# Fitting an antibody to a DUF3718 protein surface

Charged side chains are comfortable in water, and a binder that covers them has to make up for the water they lose. That is the problem posed by this site on a DUF3718 domain-containing protein from Gammaproteobacteria, where acidic and basic residues lie close to a few nonpolar ones.

Target sequence: MKYLSPLLLITCLAAASAQAAEPTAPGDCITLSADQQLVRNRADRDVLLRNGAQHYLVRFERSCSSAAMSPKLAFVTPGREGQLCGAGASNLRTNAQSCAIRAVDPITAEEFTRKARARQ

The binder is an antibody Fv, with a heavy and a light variable domain.

Starting design: VH: QVQLVQSGAEVKKPGASVKVSCKGSGYTFTKQFMHWVRQAPGQRLEWIGEINPHNGKARYNQKFKGRVTLTVDISASTAYMELSSLRSEDTAVYYCARRDGYLTLDIWGQGTLVTVSS VL: DVVMTQSPLSLPVTPGEPASISCRSSQSLLSGDGDNLLNWYLQKPGQSPQLLIYGASNRASGVPDRFSGSGSGTDFTLKISRVEAEDVGVYYCMQSGVLPHTFGQGTKVEIK

Predicted structure:
Amino acid sequence: MKYLSPLLLITCLAAASAQAAEPTAPGDCITLSADQQLVRNRADRDVLLRNGAQHYLVRFERSCSSAAMSPKLAFVTPGREGQLCGAGASNLRTNAQSCAIRAVDPITAEEFTRKARARQ
Amino acid sequence: QVQLVQSGAEVKKPGASVKVSCKGSGYTFTKQFMHWVRQAPGQRLEWIGEINPHNGKARYNQKFKGRVTLTVDISASTAYMELSSLRSEDTAVYYCARRDGYLTLDIWGQGTLVTVSS
Amino acid sequence: DVVMTQSPLSLPVTPGEPASISCRSSQSLLSGDGDNLLNWYLQKPGQSPQLLIYGASNRASGVPDRFSGSGSGTDFTLKISRVEAEDVGVYYCMQSGVLPHTFGQGTKVEIK
Repeated sequence: MKYLSPLLLITCLAAASAQAAEPTAPGDCITLSADQQLVRNRADRDVLLRNGAQHYLVRFERSCSSAAMSPKLAFVTPGREGQLCGAGASNLRTNAQSCAIRAVDPITAEEFTRKARARQ
Repeated sequence: QVQLVQSGAEVKKPGASVKVSCKGSGYTFTKQFMHWVRQAPGQRLEWIGEINPHNGKARYNQKFKGRVTLTVDISASTAYMELSSLRSEDTAVYYCARRDGYLTLDIWGQGTLVTVSS
Repeated sequence: DVVMTQSPLSLPVTPGEPASISCRSSQSLLSGDGDNLLNWYLQKPGQSPQLLIYGASNRASGVPDRFSGSGSGTDFTLKISRVEAEDVGVYYCMQSGVLPHTFGQGTKVEIK
């Protein structure tokens, strides 16, 4: 017995994973993307968020009316950097308030567009 | 014609699992969330969970956490609800219902009676 | 969970007379865009629920104009201006503003 053939390397670089960015209950988190859009017109109890290809209704625990006109806005994600969470774990910081987030509710692109138009 | 057609009635013993199907027709299945709701005899309606057929992501009423799984088969335009570790209290009619662009459950399936008895 | 409270729970009516059903939410259902995330359903005997009213006051497609909804925030009302025999069944309010979504106890409307 002489000579064996070469190794067959099978690399399984599987791909396209379905993102687990949607909350399954109040308090679940999403991973914030640099590709995002925040609709804050008429903000009071909520704002609309597009985060990459995903859309959300971001609901506050209390009134966050300053979000509508604040010159600066930032999501604040203590202890879980870049993870926007409900149940009061994350905030939207405005120049006037720190608005605790009650829930990050997934919506469709059509639902987002309809609600965004209603806010204009 | 928009329709949601569910699988037939099931009789199960405690500790078993049940999987109810819901086939959607007359609309683009992947563009609208599917919800699941149940009604025990003589009781109010109870929300179980929702699934986005576009990406397969589900959210659940915490009451059912660990026992319910929602899935979809996009190629068959069918949603599934599986409930495990069945108890007699799970005896109910189970409904699927689609969500419209107003966040409203506008079309409901005919219901599937699941009976859990010894 | 948001508690939805209906009254009355039983409503015997004479055909041709009006009916009124109250629904109260333990939290405001008013969204930032002015929508009240409150829906009304009718479940006729032996049938699945059917949507009557969405957004507190909008009639669903095919729903007769004898049905109307009103209210905002926490207090909502469904009215039937002239009850017909086909209107018998259990009426539910539902909130879709907060997870888990929750339903009222139901109001059984029946002919007396």

Every structure and outcome here comes from computational prediction, not measurement. Each mutant is made from the best design so far, the incumbent, and compared with it. Residues are numbered sequentially along each chain rather than by an antibody convention.

## 1. Light S31G

The light S31G mutant's affinity for the target is estimated to be higher than that of the starting design. In CDR-L1, light S31 hydrogen-bonds to target D46, whereas glycine only grazes it.

Losing a hydrogen bond does not explain a gain, though glycine's flexibility may let the loop settle more comfortably. This mutant becomes the incumbent.

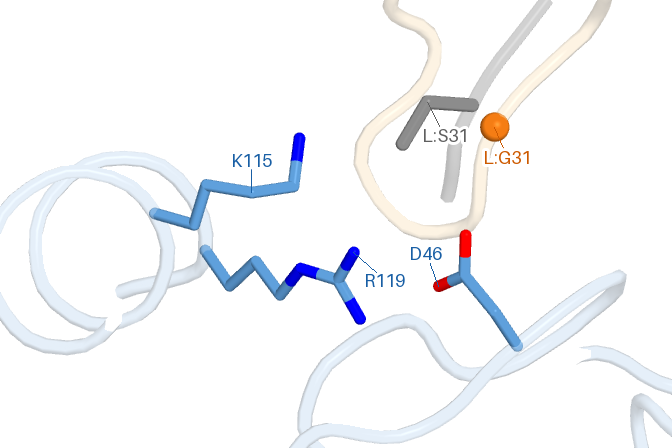
Light S31G near target D46, K115 and R119, with the old side chain in gray, the new in orange and target residues in blue. Each close-up shows one of several predicted models, with close polar atoms joined by dashes; a bond that most other predictions lack is treated as absent in the text.

## 2. Heavy Y102R

With heavy Y102R, the complex is predicted to form far less readily. The CDR-H3 tyrosine rests against target R114, which the new arginine hardly reaches. Elsewhere, heavy N55 gains a hydrogen bond to target Q54, and light Q27 loses one to target R102.

An aromatic ring offers arginine a flat surface to lie on, so the replacement probably trades useful packing for repulsion between like charges. The incumbent stays.

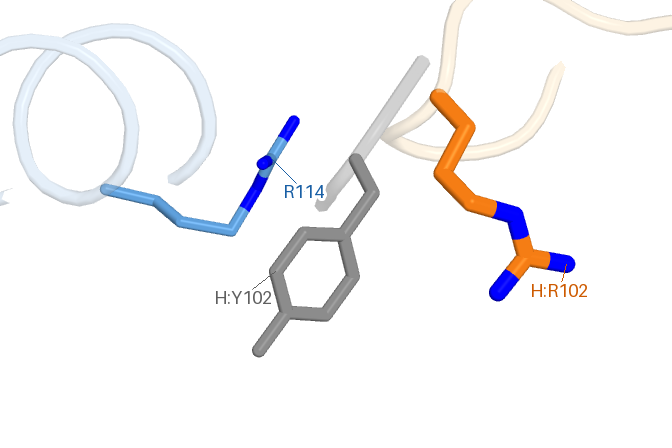
Heavy Y102R beside target R114.

## 3. Light V98E

Carrying light V98E, the binder forms a modelled interaction stronger than the incumbent's. The CDR-L3 valine simply lies against target R102. Glutamate keeps that packing and adds salt bridges to target R59 and R102.

Pairing an acid with these arginines is the likely benefit, although the hydrogen bond from heavy N55 to target Q54 again appears, and that from light Q27 to target R102 disappears. The replacement is carried forward with light S31G.

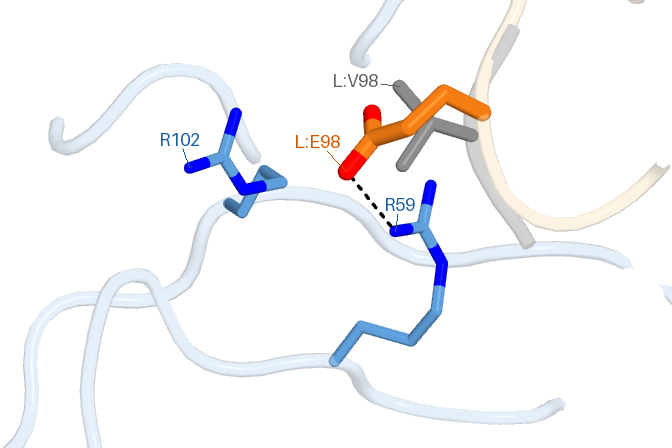
Light V98E with target R59 and R102.

## 4. Heavy F33Y

Should heavy F33Y be adopted, the target is expected to be held far more weakly. In CDR-H1, heavy F33 sits against target P106, I107 and T108. The mutant has no reliably predicted binding arrangement, so its contacts cannot be read.

Tyrosine adds only a hydroxyl, which suggests that this patch lacks room or a polar partner for it. Phenylalanine stays.

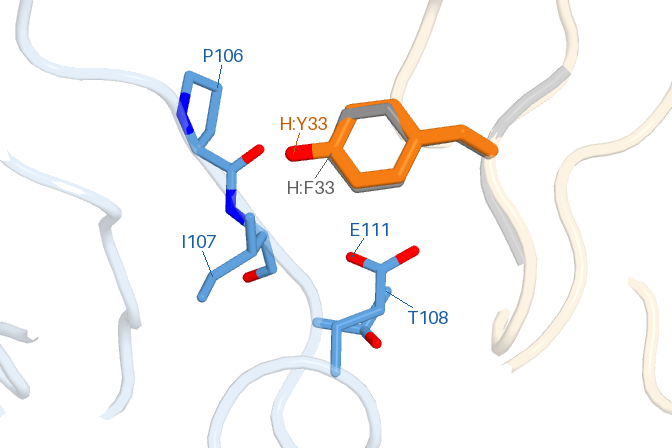
Heavy F33Y laid onto the earlier design's pose, with target P106, I107, T108 and E111.

## 5. Heavy Y102Q

The estimated affinity of heavy Y102Q is lower than the incumbent's. In the current design, the tyrosine both hydrogen-bonds to target R114 and leans on it, while glutamine makes only marginal contact.

The penalty is milder than arginine's was against the previous incumbent. Together, the results suggest that losing the ring hurts and adding positive charge hurts further. Tyrosine is retained.

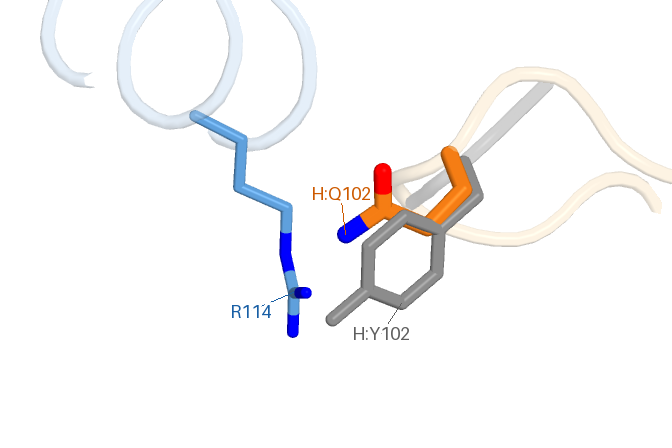
Heavy Y102Q beside target R114.

## 6. Light D35R

After light D35R, the complex is computed to form much less readily. This CDR-L1 aspartate only brushes target K115 in the incumbent, though they share a salt bridge in the starting design. With arginine, the binder cannot be placed with confidence.

A long, positive side chain near that lysine plausibly brings both crowding and repulsion. The replacement is dropped.

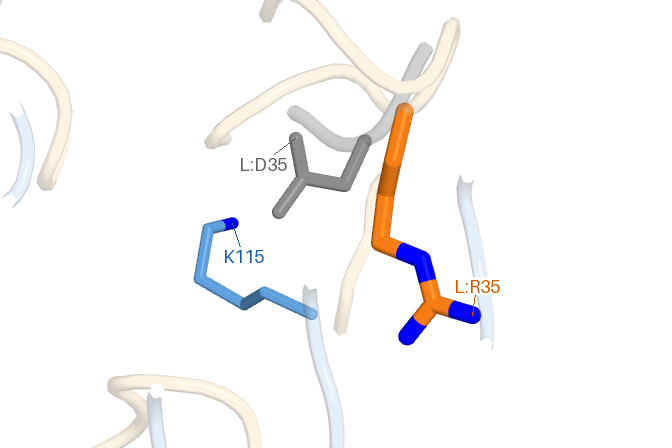
Light D35R with target K115.

## 7. Heavy R59Q

With heavy R59Q, the binder's predicted interaction is far weaker than the incumbent's. Heavy R59, in CDR-H2, lies along target D105 and P106 and forms a salt bridge with the aspartate. Glutamine keeps only the packing against the proline.

The charge pairing therefore seems to supply much of this position's value, and arginine stays.

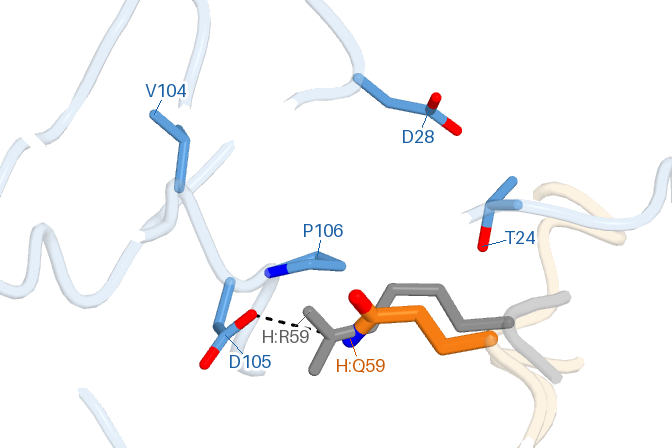
Heavy R59Q with target D28, V104, D105 and P106.

## 8. Heavy F33M

Adopting heavy F33M is predicted to loosen the hold on the target greatly. Where phenylalanine covers target P106, I107 and T108, methionine just skims the proline and threonine.

Both side chains are hydrophobic, so that property alone appears insufficient. Taken with the tyrosine result, this points to a preference for a flat ring without a polar tip. The incumbent is unchanged.

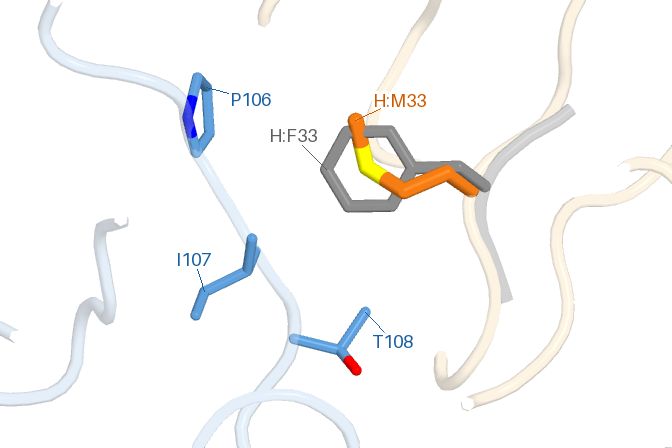
Heavy F33M with target P106, I107 and T108.

## 9. Heavy D100Y

Affinity for the target is estimated to fall far below the incumbent's with heavy D100Y. The CDR-H3 aspartate has only a glancing contact with target E111, yet the tyrosine mutant yields no dependable model of the complex.

The contacts do not explain so large a loss. Aspartate may help shape the loop, or tyrosine may be too bulky here. The mutant is set aside.

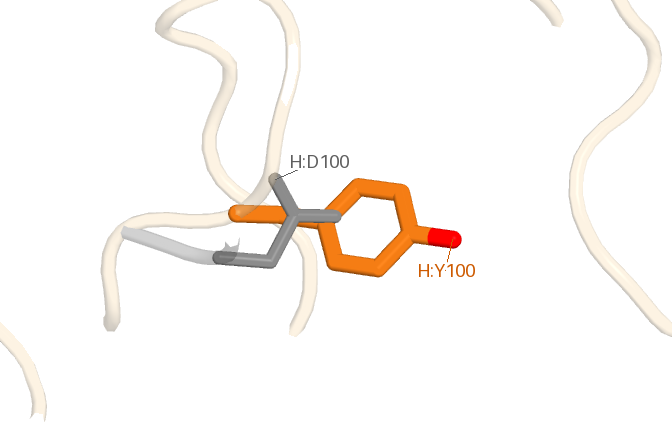
Heavy D100Y laid onto the earlier design's pose, with no target residue close enough to draw.

## 10. Heavy R59H

Upon heavy R59H, the complex is expected to form far less readily. Arginine's salt bridge to target D105 and its packing against target D105 and P106 give way to an uncertain binding arrangement.

Histidine is shorter and mostly uncharged at neutral pH. Like glutamine, it probably cannot supply the reach and charge that suit the aspartate. Arginine remains.

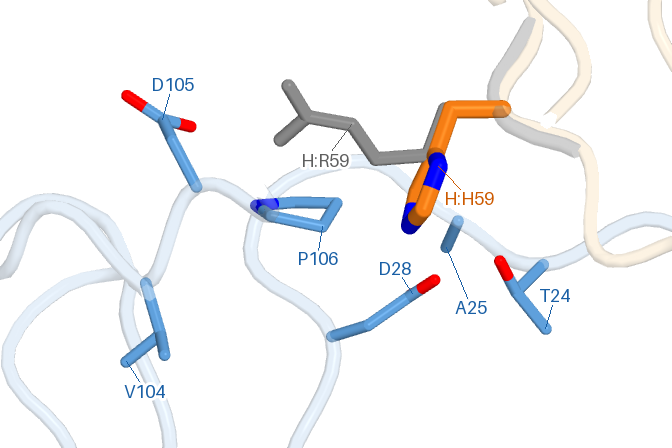
Heavy R59H laid onto the earlier design's pose, with target D28, V104, D105 and P106.

## 11. Heavy G56Y

Carrying heavy G56Y, the binder forms a computed interaction that roughly matches the incumbent's. Neither glycine nor tyrosine at this CDR-H2 position makes a lasting contact with the target.

There seems to be room for a large ring here, but nothing for it to engage. The incumbent keeps its glycine.

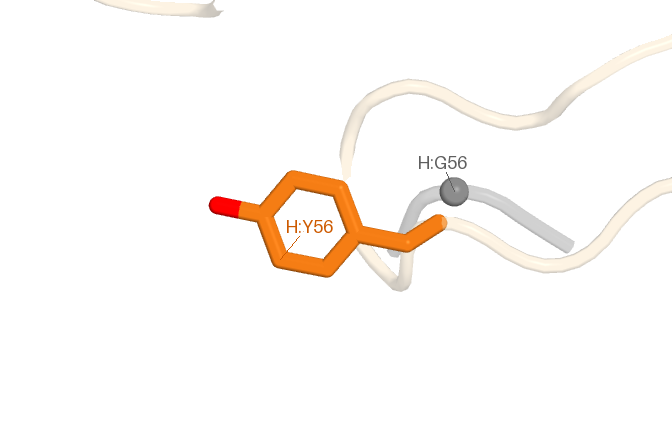
Heavy G56Y, with no target residue close enough to draw.

## 12. Light D33F

Should light D33F be adopted, the predicted hold on the target is much weaker. In CDR-L1, light D33 forms a salt bridge with target K115 and rests against target R119. The phenylalanine mutant has no trustworthy placement on the target.

A nonpolar ring cannot balance these positive charges, which likely accounts for the loss. Aspartate is kept.

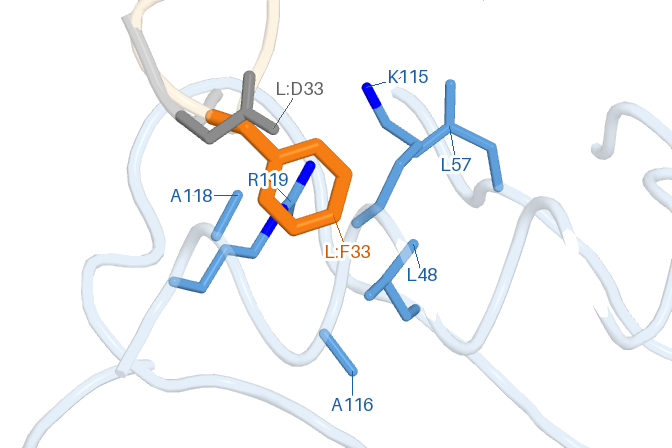
Light D33F laid onto the earlier design's pose, with target residues including K115, A116, A118 and R119.

## 13. Heavy L103K

The heavy L103K mutant's affinity is estimated to exceed the incumbent's. The CDR-H3 leucine presses against target E111, while lysine only lightly contacts target D105 and E111. Elsewhere, heavy N52 and H54 gain hydrogen bonds to target Q54, and heavy N55 now nestles against it. The backbone of light G32 loses its hydrogen bond to target D46.

Lysine may suit these acidic surroundings even without a salt bridge, or the gain may come from the closer fit of CDR-H2. This mutant becomes the incumbent.

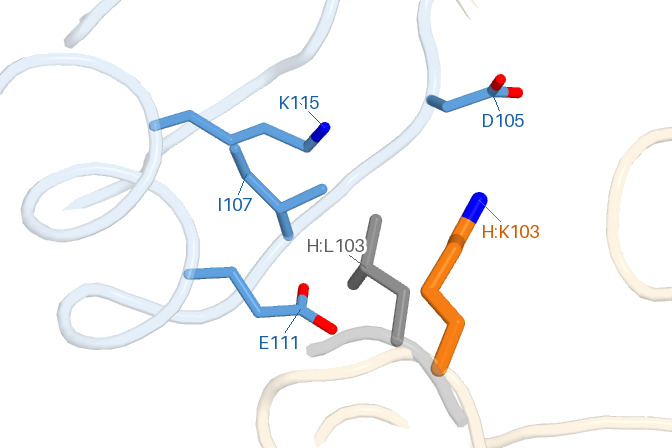
Heavy L103K with target D105, I107, E111 and K115.

## 14. Heavy R99H

With heavy R99H, the modelled complex forms much less readily. The CDR-H3 arginine hydrogen-bonds to the backbone of target P106 and makes a salt bridge with target E111. With histidine, no convincing bound structure emerges.

A short, largely neutral ring probably cannot do both jobs. The incumbent stands.

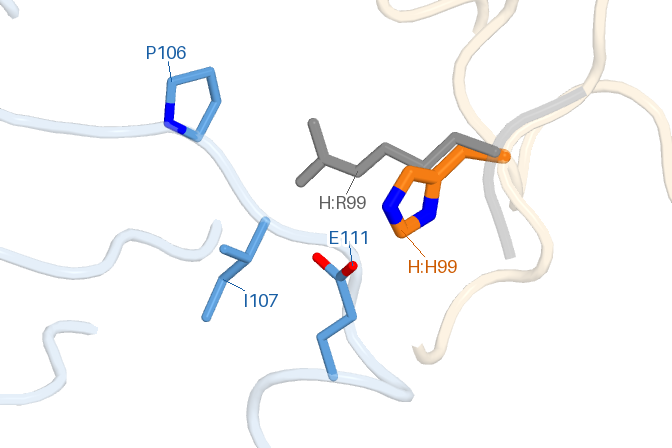
Heavy R99H laid onto the earlier design's pose, with target P106, I107 and E111.

## What this target wants

The best design overall carries light S31G, light V98E and heavy L103K. It is predicted to bind far better than the start, and its interface is modelled with confidence.

Final design: VH: QVQLVQSGAEVKKPGASVKVSCKGSGYTFTKQFMHWVRQAPGQRLEWIGEINPHNGKARYNQKFKGRVTLTVDISASTAYMELSSLRSEDTAVYYCARRDGYKTLDIWGQGTLVTVSS VL: DVVMTQSPLSLPVTPGEPASISCRSSQSLLGGDGDNLLNWYLQKPGQSPQLLIYGASNRASGVPDRFSGSGSGTDFTLKISRVEAEDVGVYYCMQSGELPHTFGQGTKVEIK

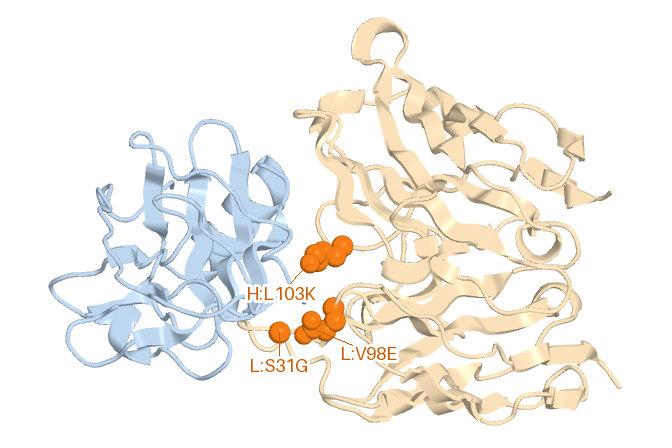
The whole final complex, with the target in pale blue, the binder in pale orange and side chains that differ from the start as orange spheres.

The predictions favor charges matched locally. On the light chain, that means acids: D33 facing target K115 and R119, D35 facing target K115, and E98 facing target R59 and R102. On the heavy chain, it means long basic side chains: R59 for target D105, R99 for target E111, and K103 near both.

They also favor particular rings, with heavy F33 against target P106 through T108 and heavy Y102 against target R114. Glycine is preferred to serine at light 31. Polar heavy N52, H54 and N55 surround target Q54, though no mutant tests them directly.

The predictions argue against removing or reversing the matched charges, substituting tyrosine or methionine for heavy F33, or giving up the ring at heavy 102. Sparse contact is no guarantee that a position is free to change: tyrosine appears tolerated at heavy 56, but is best avoided in place of heavy D100.